Researcher: The site on the TnpV protein mixes charged side chains with small hydrophobic patches, largely along helices. How can an antibody Fv cover those patches while giving the charges suitable partners?

The target sequence is: MAIAISYHKGEYGMMYPNIEAEQEKLRLGKFGIMAMEYLEQNHRGRYQMLKMMGRLNEVLQPVEEEANQLLEATVKAYLKKHQPKQKDSTMEMWKIREQAQRTAEETVMAEVINKYH

The starting design is: VH: EVQLQESGPSLVKPSQTLSLTCSVTGDSISSNSWSWIRKFPGNKLEYMGYIGGSGYKVYHPSLKSRISITRDTSKNQHYLQLSSVTTEDTATYYCANTRRGYWGEGTLVTVSA VL: DIVLTQSPATLSVTPGDSVSLSCRASQSVIPVLHWYQQKSHESPRLLIKYATLRASGIPSRFSGSGSGTDFTLSINSVETEDFGMYFCQQSRGDNYTFGGGTKLEIK

The predicted pose of the binder on its target:
């Protein structure tokens, strides 16, 4: 990346760096990206500052980790509570697991992603 | 290694404002949420509130009229203020990052005439 | 407020016993429930997050179970360093609450 940094004038008279050639390499899964979108939509100033400073990964990876931990816990709880009536039924087990995943994702959205600040 | 340390007066008179500081080392306070919790005599714990990385604040409803949690990112500190204290506010006060399980040592604050 | 009721209030055991501590919520907290240990003159220590996941560095003799309203912390073969207070805490929504605690003491 070139070291020379130029600036442009944005809204409200603020000066913004013209750095576009190299963006922070994000190592985020689905939930980290969802948290990033939540941040952009609900805390735009913070999002733009973190993006310009290359700190999105630092802030969002812990959120990704927490989201996956809650997902795992919620799926386990669902599967323990919802057992197939026919133990050998592959189709019934697949449906139960898919419902567990959907329910767990809704929980993660409500309790982690949409509460991220 | 993340460390949290509470500081402030150990004795406060009724009707005054209790003010405490949490100093954080090993992490940026703008990257995480930071909580205040207190433990009353008799081992009851109360979650008082938190301040998020964005500066967003959440307070326990019973304290909402008296509590303020603020921060100074340049000093890497966050603060608790609790106004109009009574003897019922006597407790050990902790700052914490409950997501990561980090807690300060706690500081006993006695409210006494 | 979501009320967390812990039972028993005091549990007296001999080292080597296995025990279970109960936490009951007044309404569902999904598995957004956590367990803490607090020994005399120490800060609380996170044991279990999200009902079942051991926090880093927590021995395998600690385990958690439950969902919805009924939760259990189990200690398999209690050791002398395990005596102290145990609290459950829920973090559903923005209204975080603690249980009243269970004291684990030597018989």
């Amino acid at each position: 990346m070139a070291i020379a940094i130029s600036y442009h004038k944005g809204e409200y008279g603020m000066m913004y760096p013209n750095i576009e050639a190299e963006q922070e390499k994000l190592r985020l899964g689905k939930f980290g990206i969802m948290a990033m979108e939540y941040l952009e939509q609900n805390h735009r100033g913070r999002y733009q500052m973190l993006k310009m400073m290359g700190r999105l990964n630092e802030v969002l990876q812990p959120v990704e980790e927490e989201a996956n931990q809650l997902l795992e816990a919620t799926v386990k709880a669902y599967l323990k509570k919802h057992q197939p009536k026919q133990k050998d039924s592959t189709m019934e087990m697949w449906k139960i697991r898919e419902q567990a995943q959907r329910t767990a994702e809704e929980t993660v959205m409500a309790e982690v992603i949409n509460k991220y600040h | 290694e993340v460390q949290l340390q509470e500081s402030g007066p150990s004795l406060v008179k009724p009707s005054q404002t209790l003010s405490l500081t949490c100093s954080v080392t090993g992490d940026s306070i703008s990257s995480n949420s930071w909580s205040w919790i207190r433990k009353f005599p008799g081992n009851k714990l109360e979650y008082m509130g938190y301040i998020g990385g964005s500066g967003y604040k959440v307070y326990h409803p019973s304290l909402k009229s008296r509590i303020s949690i603020t921060r100074d990112t340049s000093k890497n500190q966050h603060y608790l203020q609790l106004s109009s204290v009574t003897t019922e506010d006597t407790a050990t006060y902790y700052c914490a990052n409950t997501r990561r399980g980090y807690w300060g040592e706690g500081t006993l604050v006695t409210v006494s005439a | 407020d979501i009320v967390l009721t812990q039972s028993p209030a005091t549990l007296s055991v001999t080292p080597g016993d296995s025990v279970s501590l109960s936490c009951r919520a007044s309404q569902s907290v999904i598995p957004v429930l956590h367990w803490y240990q607090q020994k005399s003159h120490e800060s609380p220590r996170l044991l279990i997050k999200y009902a079942t996941l051991r926090a880093s560095g927590i021995p395998s003799r600690f385990s958690g179970s439950g969902s919805g309203t009924d939760f259990t912390l189990s200690i398999n073969s209690v050791e002398t360093e395990d005596f102290g207070m145990y609290f459950c805490q829920q973090s559903r929504g923005d209204n975080y609450t603690f249980g009243g605690g269970t004291k684990l003491e030597i018989k």

Modeller: All structures and binding changes here are computed, not measured. Numbering runs sequentially along each chain. Binder residues are marked heavy or light, and unmarked residues belong to the target.

Researcher: What happens with light G93→Y and light D94→Y, in CDR-L3?

Modeller: The pair scores far below the start. The light G93 backbone hydrogen-bonds to E111 and K115, while light D94 only grazes K115. The variant cannot be placed reliably, so its contacts are unknown.

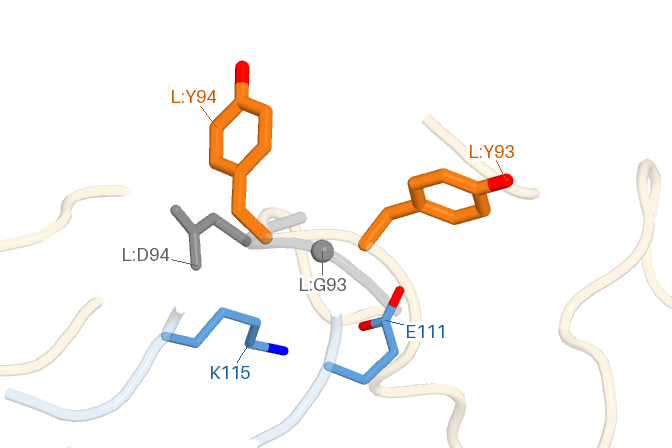
Light G93→Y and light D94→Y on the earlier pose near E111 and K115, with old side chains gray, new ones orange and target residues blue. Throughout, dashed lines are the polar contacts of just the one model drawn; the text follows the consensus of the predictions, so the two can differ.

Researcher: And heavy S54→Y, in CDR-H2, with light G93→S?

Modeller: This is computed to be strongly unfavorable. Heavy S54 lies against H43 and H117 and hydrogen-bonds to the latter, so both mutations alter hydrogen-bonding positions. No dependable pose emerges, and neither can be blamed alone.

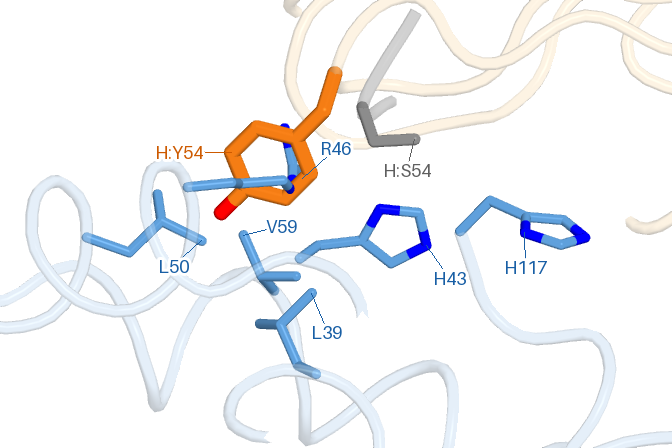
Heavy S54→Y on the earlier pose, near H43, R46 and H117.

Researcher: What about heavy K57→I, also in CDR-H2?

Modeller: It is predicted to be harmless, but no improvement, so the start stays. Neither side chain keeps a steady contact with the target, which probably explains the indifference.

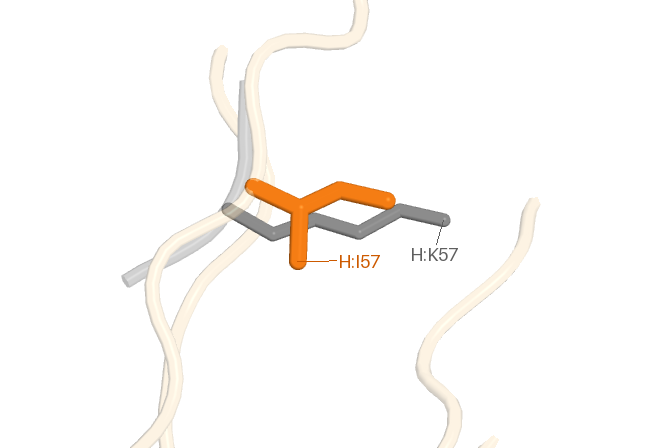
Heavy K57→I, with no target residue close enough to draw.

Researcher: Suppose the step is light G93→Q alone.

Modeller: That is expected to be a weaker binder. Glycine's backbone bonds to E111 and K115 give way to an uncertain pose. Since every variant replacing it loses ground, the loop may need glycine's small size or backbone freedom.

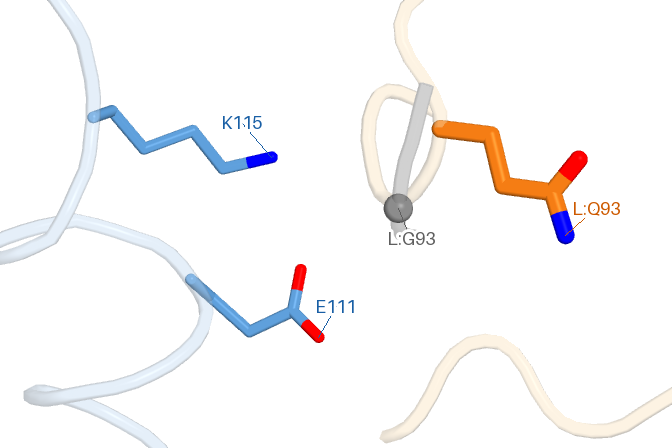
Light G93→Q beside E111 and K115.

Researcher: How does light T52→V fare, in CDR-L2?

Modeller: It scores above the start and becomes the best design so far. Threonine has no lasting contact, whereas valine rests on A73. Exchanging a hydroxyl for a methyl plausibly suits that nonpolar spot.

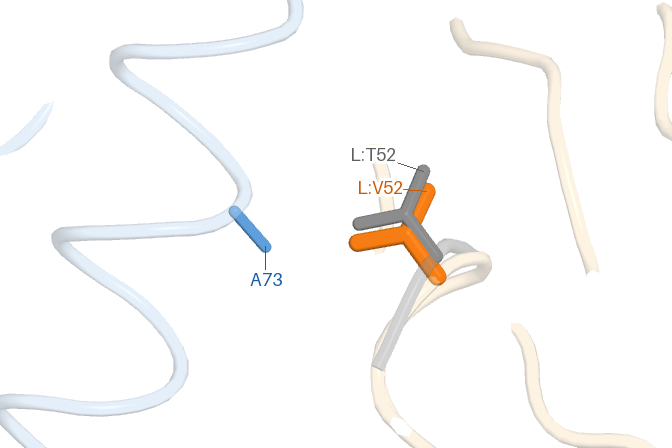
Light T52→V beside A73.

Researcher: Building on that, what does heavy G53→D do in CDR-H2?

Modeller: It is predicted to be harmful and is dropped. Glycine's backbone hydrogen bond to R46 is replaced by packing and a salt bridge there, plus a hydrogen bond to Y116. These attractive contacts don't explain the loss.

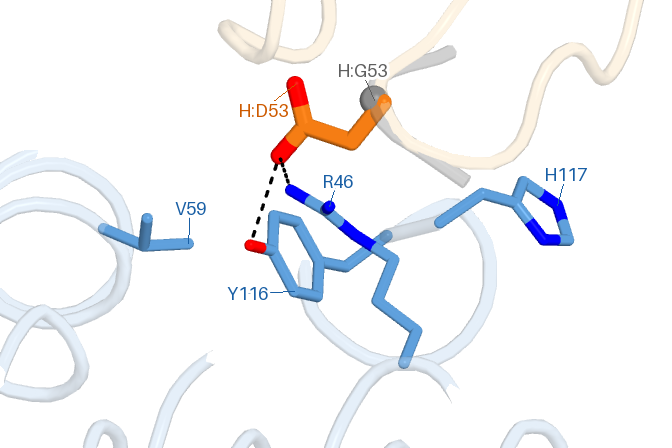
Heavy G53→D among R46, V59, Y116 and H117.

Researcher: And light P31→V, in CDR-L1?

Modeller: This step is computed to be strongly favorable and is carried forward. Both residues sit against A73 and T74. Elsewhere, light L53 gains packing with A73, heavy S31 with E58 and heavy S54 with R46, while some contacts with H43, K115 and H117 disappear. Removing proline's constraint may let the whole interface settle better.

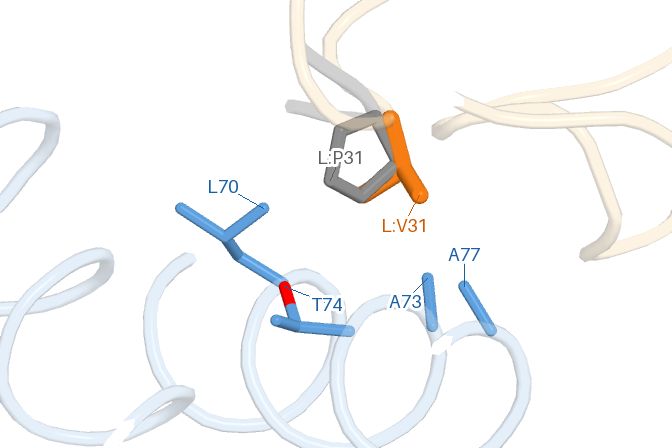
Light P31→V near L70, A73, T74 and A77.

Researcher: What of heavy S30→I, in CDR-H1, with light Y50→I, in CDR-L2?

Modeller: Together they score about level with the best design so far and are not kept. Heavy I30 trades serine's hydrogen bond to R55 for a backbone bond to R46 and packing against M49. Light I50 still touches Q69 and L70, but loses tyrosine's contacts with E66 and A73. A gain may offset a loss, or both may be neutral.

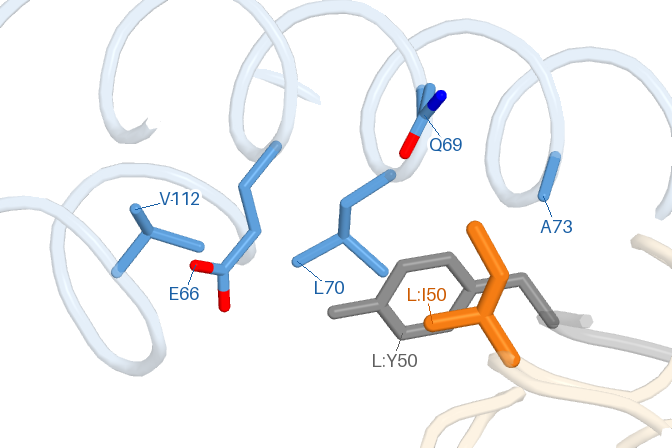
Light Y50→I near E66, Q69, L70 and A73.

Researcher: How about heavy G53→E with heavy S54→Y?

Modeller: The combination is computed to be unfavorable. Heavy E53 loses glycine's bond to R46 and only brushes V59. Heavy Y54 keeps serine's R46 packing and adds M49, but heavy S31 leaves E58. The added bulk may fit this loop poorly.

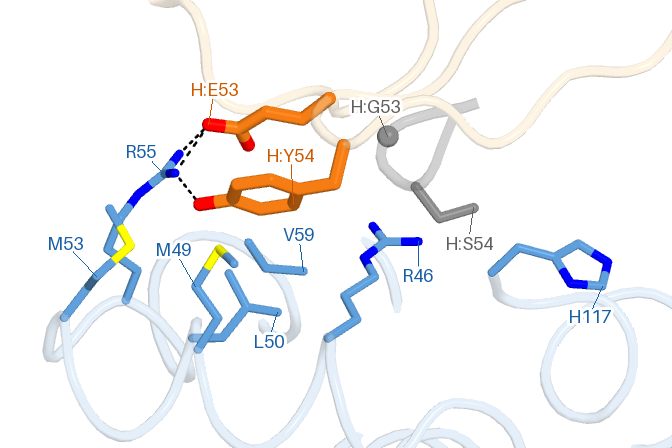
Heavy G53→E and heavy S54→Y near R46, M49 and V59.

Researcher: What does light V31→L give?

Modeller: A much weaker binder is expected, so valine stays. Leucine retains A73 and T74 and reaches A77, but the salt bridge from framework residue light K49 to E66 is lost. The longer side chain may nudge its neighbors out of position.

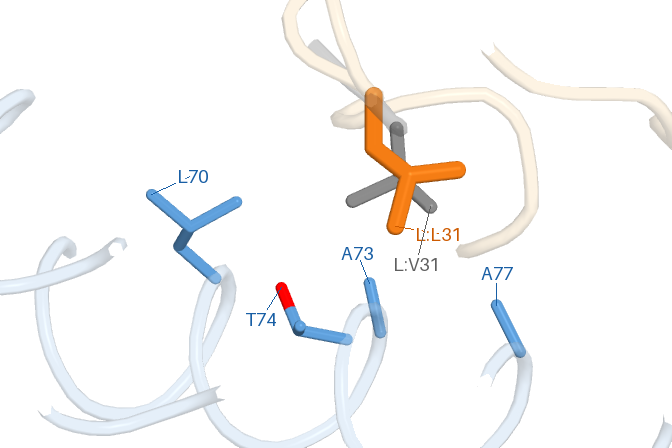
Light V31→L near A73, T74 and A77.

Researcher: And heavy S30→N?

Modeller: The prediction is essentially unchanged, and serine remains. Its hydrogen bond to R55 becomes glancing contact with R46, R55, E58 and V59, suggesting that this bond is dispensable.

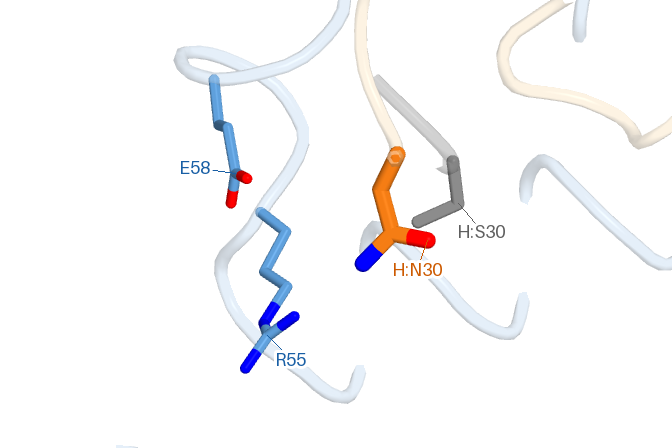
Heavy S30→N beside R55 and E58.

Researcher: What follows from light Y50→N?

Modeller: It scores far below the best design so far. Tyrosine hydrogen-bonds to E66 and covers E66, Q69, L70 and A73, whereas asparagine reaches only L70. Light K49 also loses E66 and Q69, although heavy R99 gains a salt bridge to E66. A small polar group probably covers this helix face too poorly.

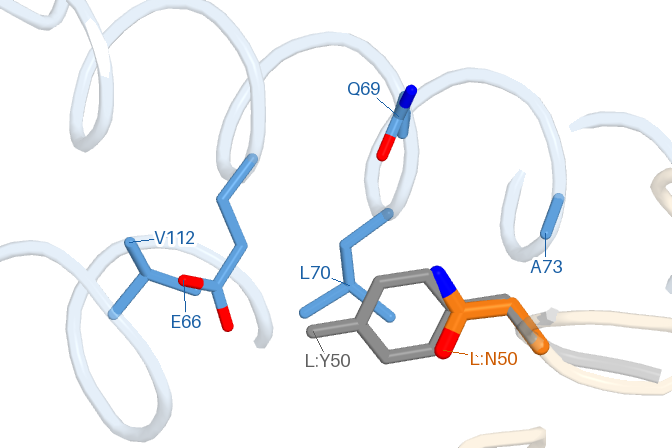
Light Y50→N facing E66, Q69, L70 and A73.

Researcher: Take heavy R99→N, in CDR-H3, with light Y50→L.

Modeller: That pair is predicted to be very harmful. It replaces two residues that lie against E66, and no trustworthy pose results. Leucine's share cannot be separated from the cost of removing arginine near an acidic surface.

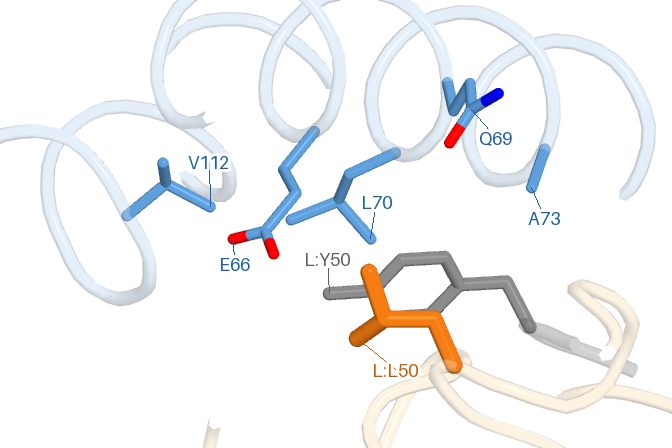
Light Y50→L near E66, Q69, L70 and A73.

Researcher: Does heavy S31→A, in CDR-H1, matter?

Modeller: It is computed to be neutral and is not adopted. Alanine rests on E58 as serine does, so the hydroxyl seems to add little.

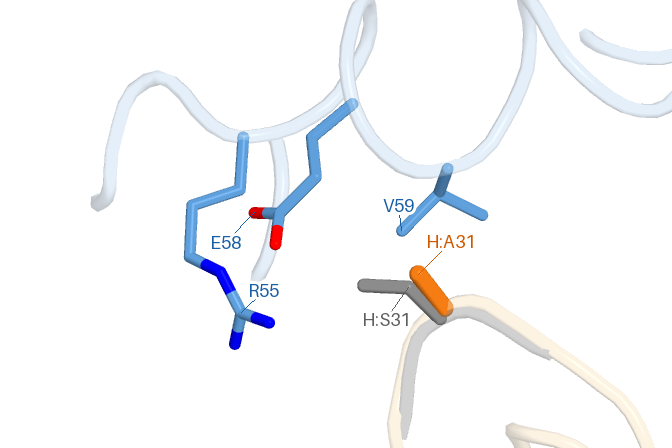
Heavy S31→A near R55, E58 and V59.

Researcher: And light Y50→R?

Modeller: This variant is expected to be a far weaker binder. Tyrosine's broad contact gives way to an unresolved pose. Arginine could in principle pair with E66, but a flexible, charged chain presumably suits L70 and A73 poorly.

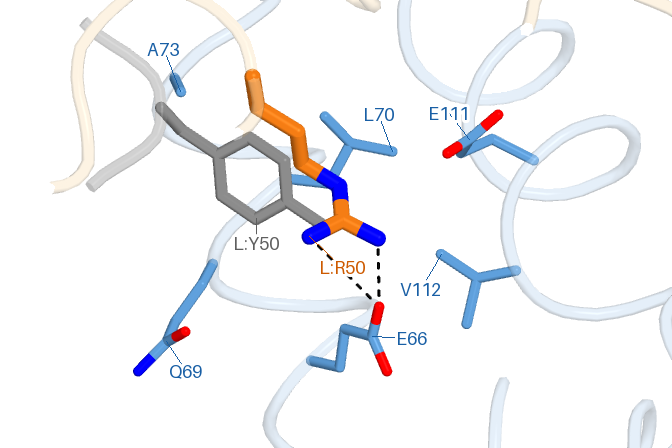
Light Y50→R near E66, L70, A73 and E111.

Researcher: What about heavy R100→K, in CDR-H3, with light V32→M, in CDR-L1?

Modeller: The pair is predicted to be helpful, and both are carried forward. Heavy R100 only skims P62 and E65, while lysine forms a salt bridge with E65. Light V32 hardly reaches L70, while methionine lies against L70 and E111. Heavy S30 and heavy G53 also gain hydrogen bonds. Charge pairing and fuller packing may both contribute, but neither mutation is tested alone.

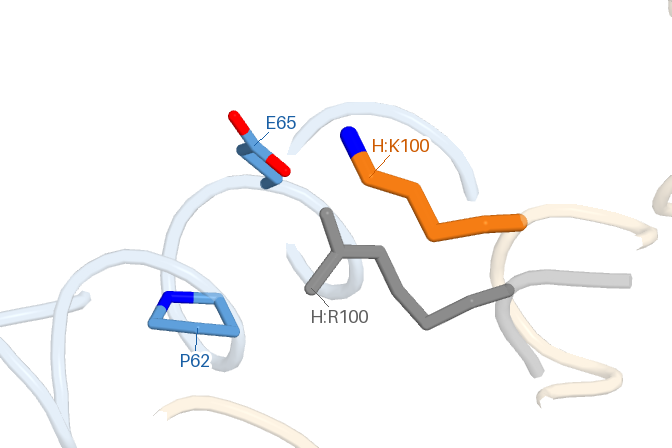
Heavy R100→K beside P62 and E65.

Researcher: And heavy S54→K with light L53→Y, in CDR-L2?

Modeller: They score far below the best design so far. Heavy K54 touches H43 in place of serine's R46 and H117. Light Y53 keeps Q69 and hydrogen-bonds to E72, but gives up leucine's packing with E72 and A73. The pose moves, with heavy S30 and heavy S31 losing contacts as light G93 gains bonds to E111 and K115. Either larger residue could be responsible.

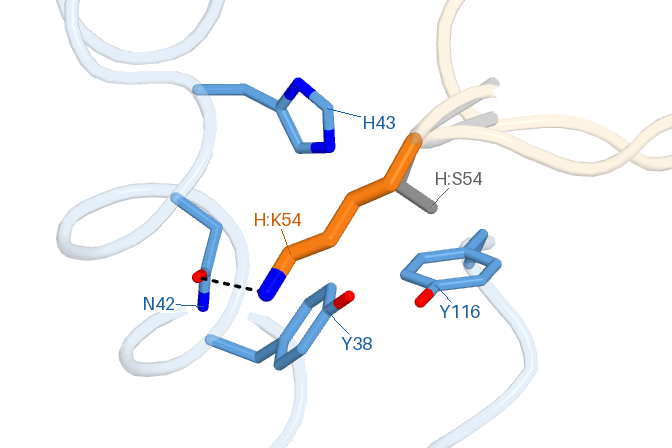
Heavy S54→K near Y38, N42, H43 and Y116, with the old binder laid onto the new pose.

Researcher: Which design is best overall?

Modeller: The one with light T52→V, light P31→V, light V32→M and heavy R100→K. It is expected to be a much stronger binder than the start, and its interface is predicted with confidence.

Its sequence is: VH: EVQLQESGPSLVKPSQTLSLTCSVTGDSISSNSWSWIRKFPGNKLEYMGYIGGSGYKVYHPSLKSRISITRDTSKNQHYLQLSSVTTEDTATYYCANTRKGYWGEGTLVTVSA VL: DIVLTQSPATLSVTPGDSVSLSCRASQSVIVMLHWYQQKSHESPRLLIKYAVLRASGIPSRFSGSGSGTDFTLSINSVETEDFGMYFCQQSRGDNYTFGGGTKLEIK

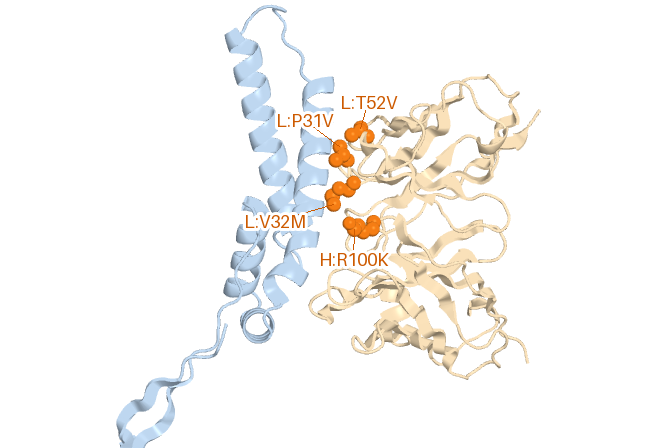
The final complex, with the target pale blue, the binder pale orange and side chains differing from the start as orange spheres.

Researcher: So what does this target want from a binder?

Modeller: The predictions favor closely fitted hydrophobic cover from Q69 to T74, using light V31, light V52, light L53 and probably light M32. Light Y50 supplies both packing and a hydrogen bond to E66, and isoleucine holds level there only as tested alongside another mutation. Around this patch, the favored design pairs positive groups with glutamates: heavy K100 with E65, light K49 with E66 and light R92 with E111.

They also favor keeping glycine at light 93 and heavy 53, and tentatively serine at heavy 54, which changes only in pairs. Heavy 30, 31 and 57 appear tolerant. They argue against asparagine or arginine at light 50, leucine or proline at light 31, and acidic residues at heavy 53, even where a salt bridge forms.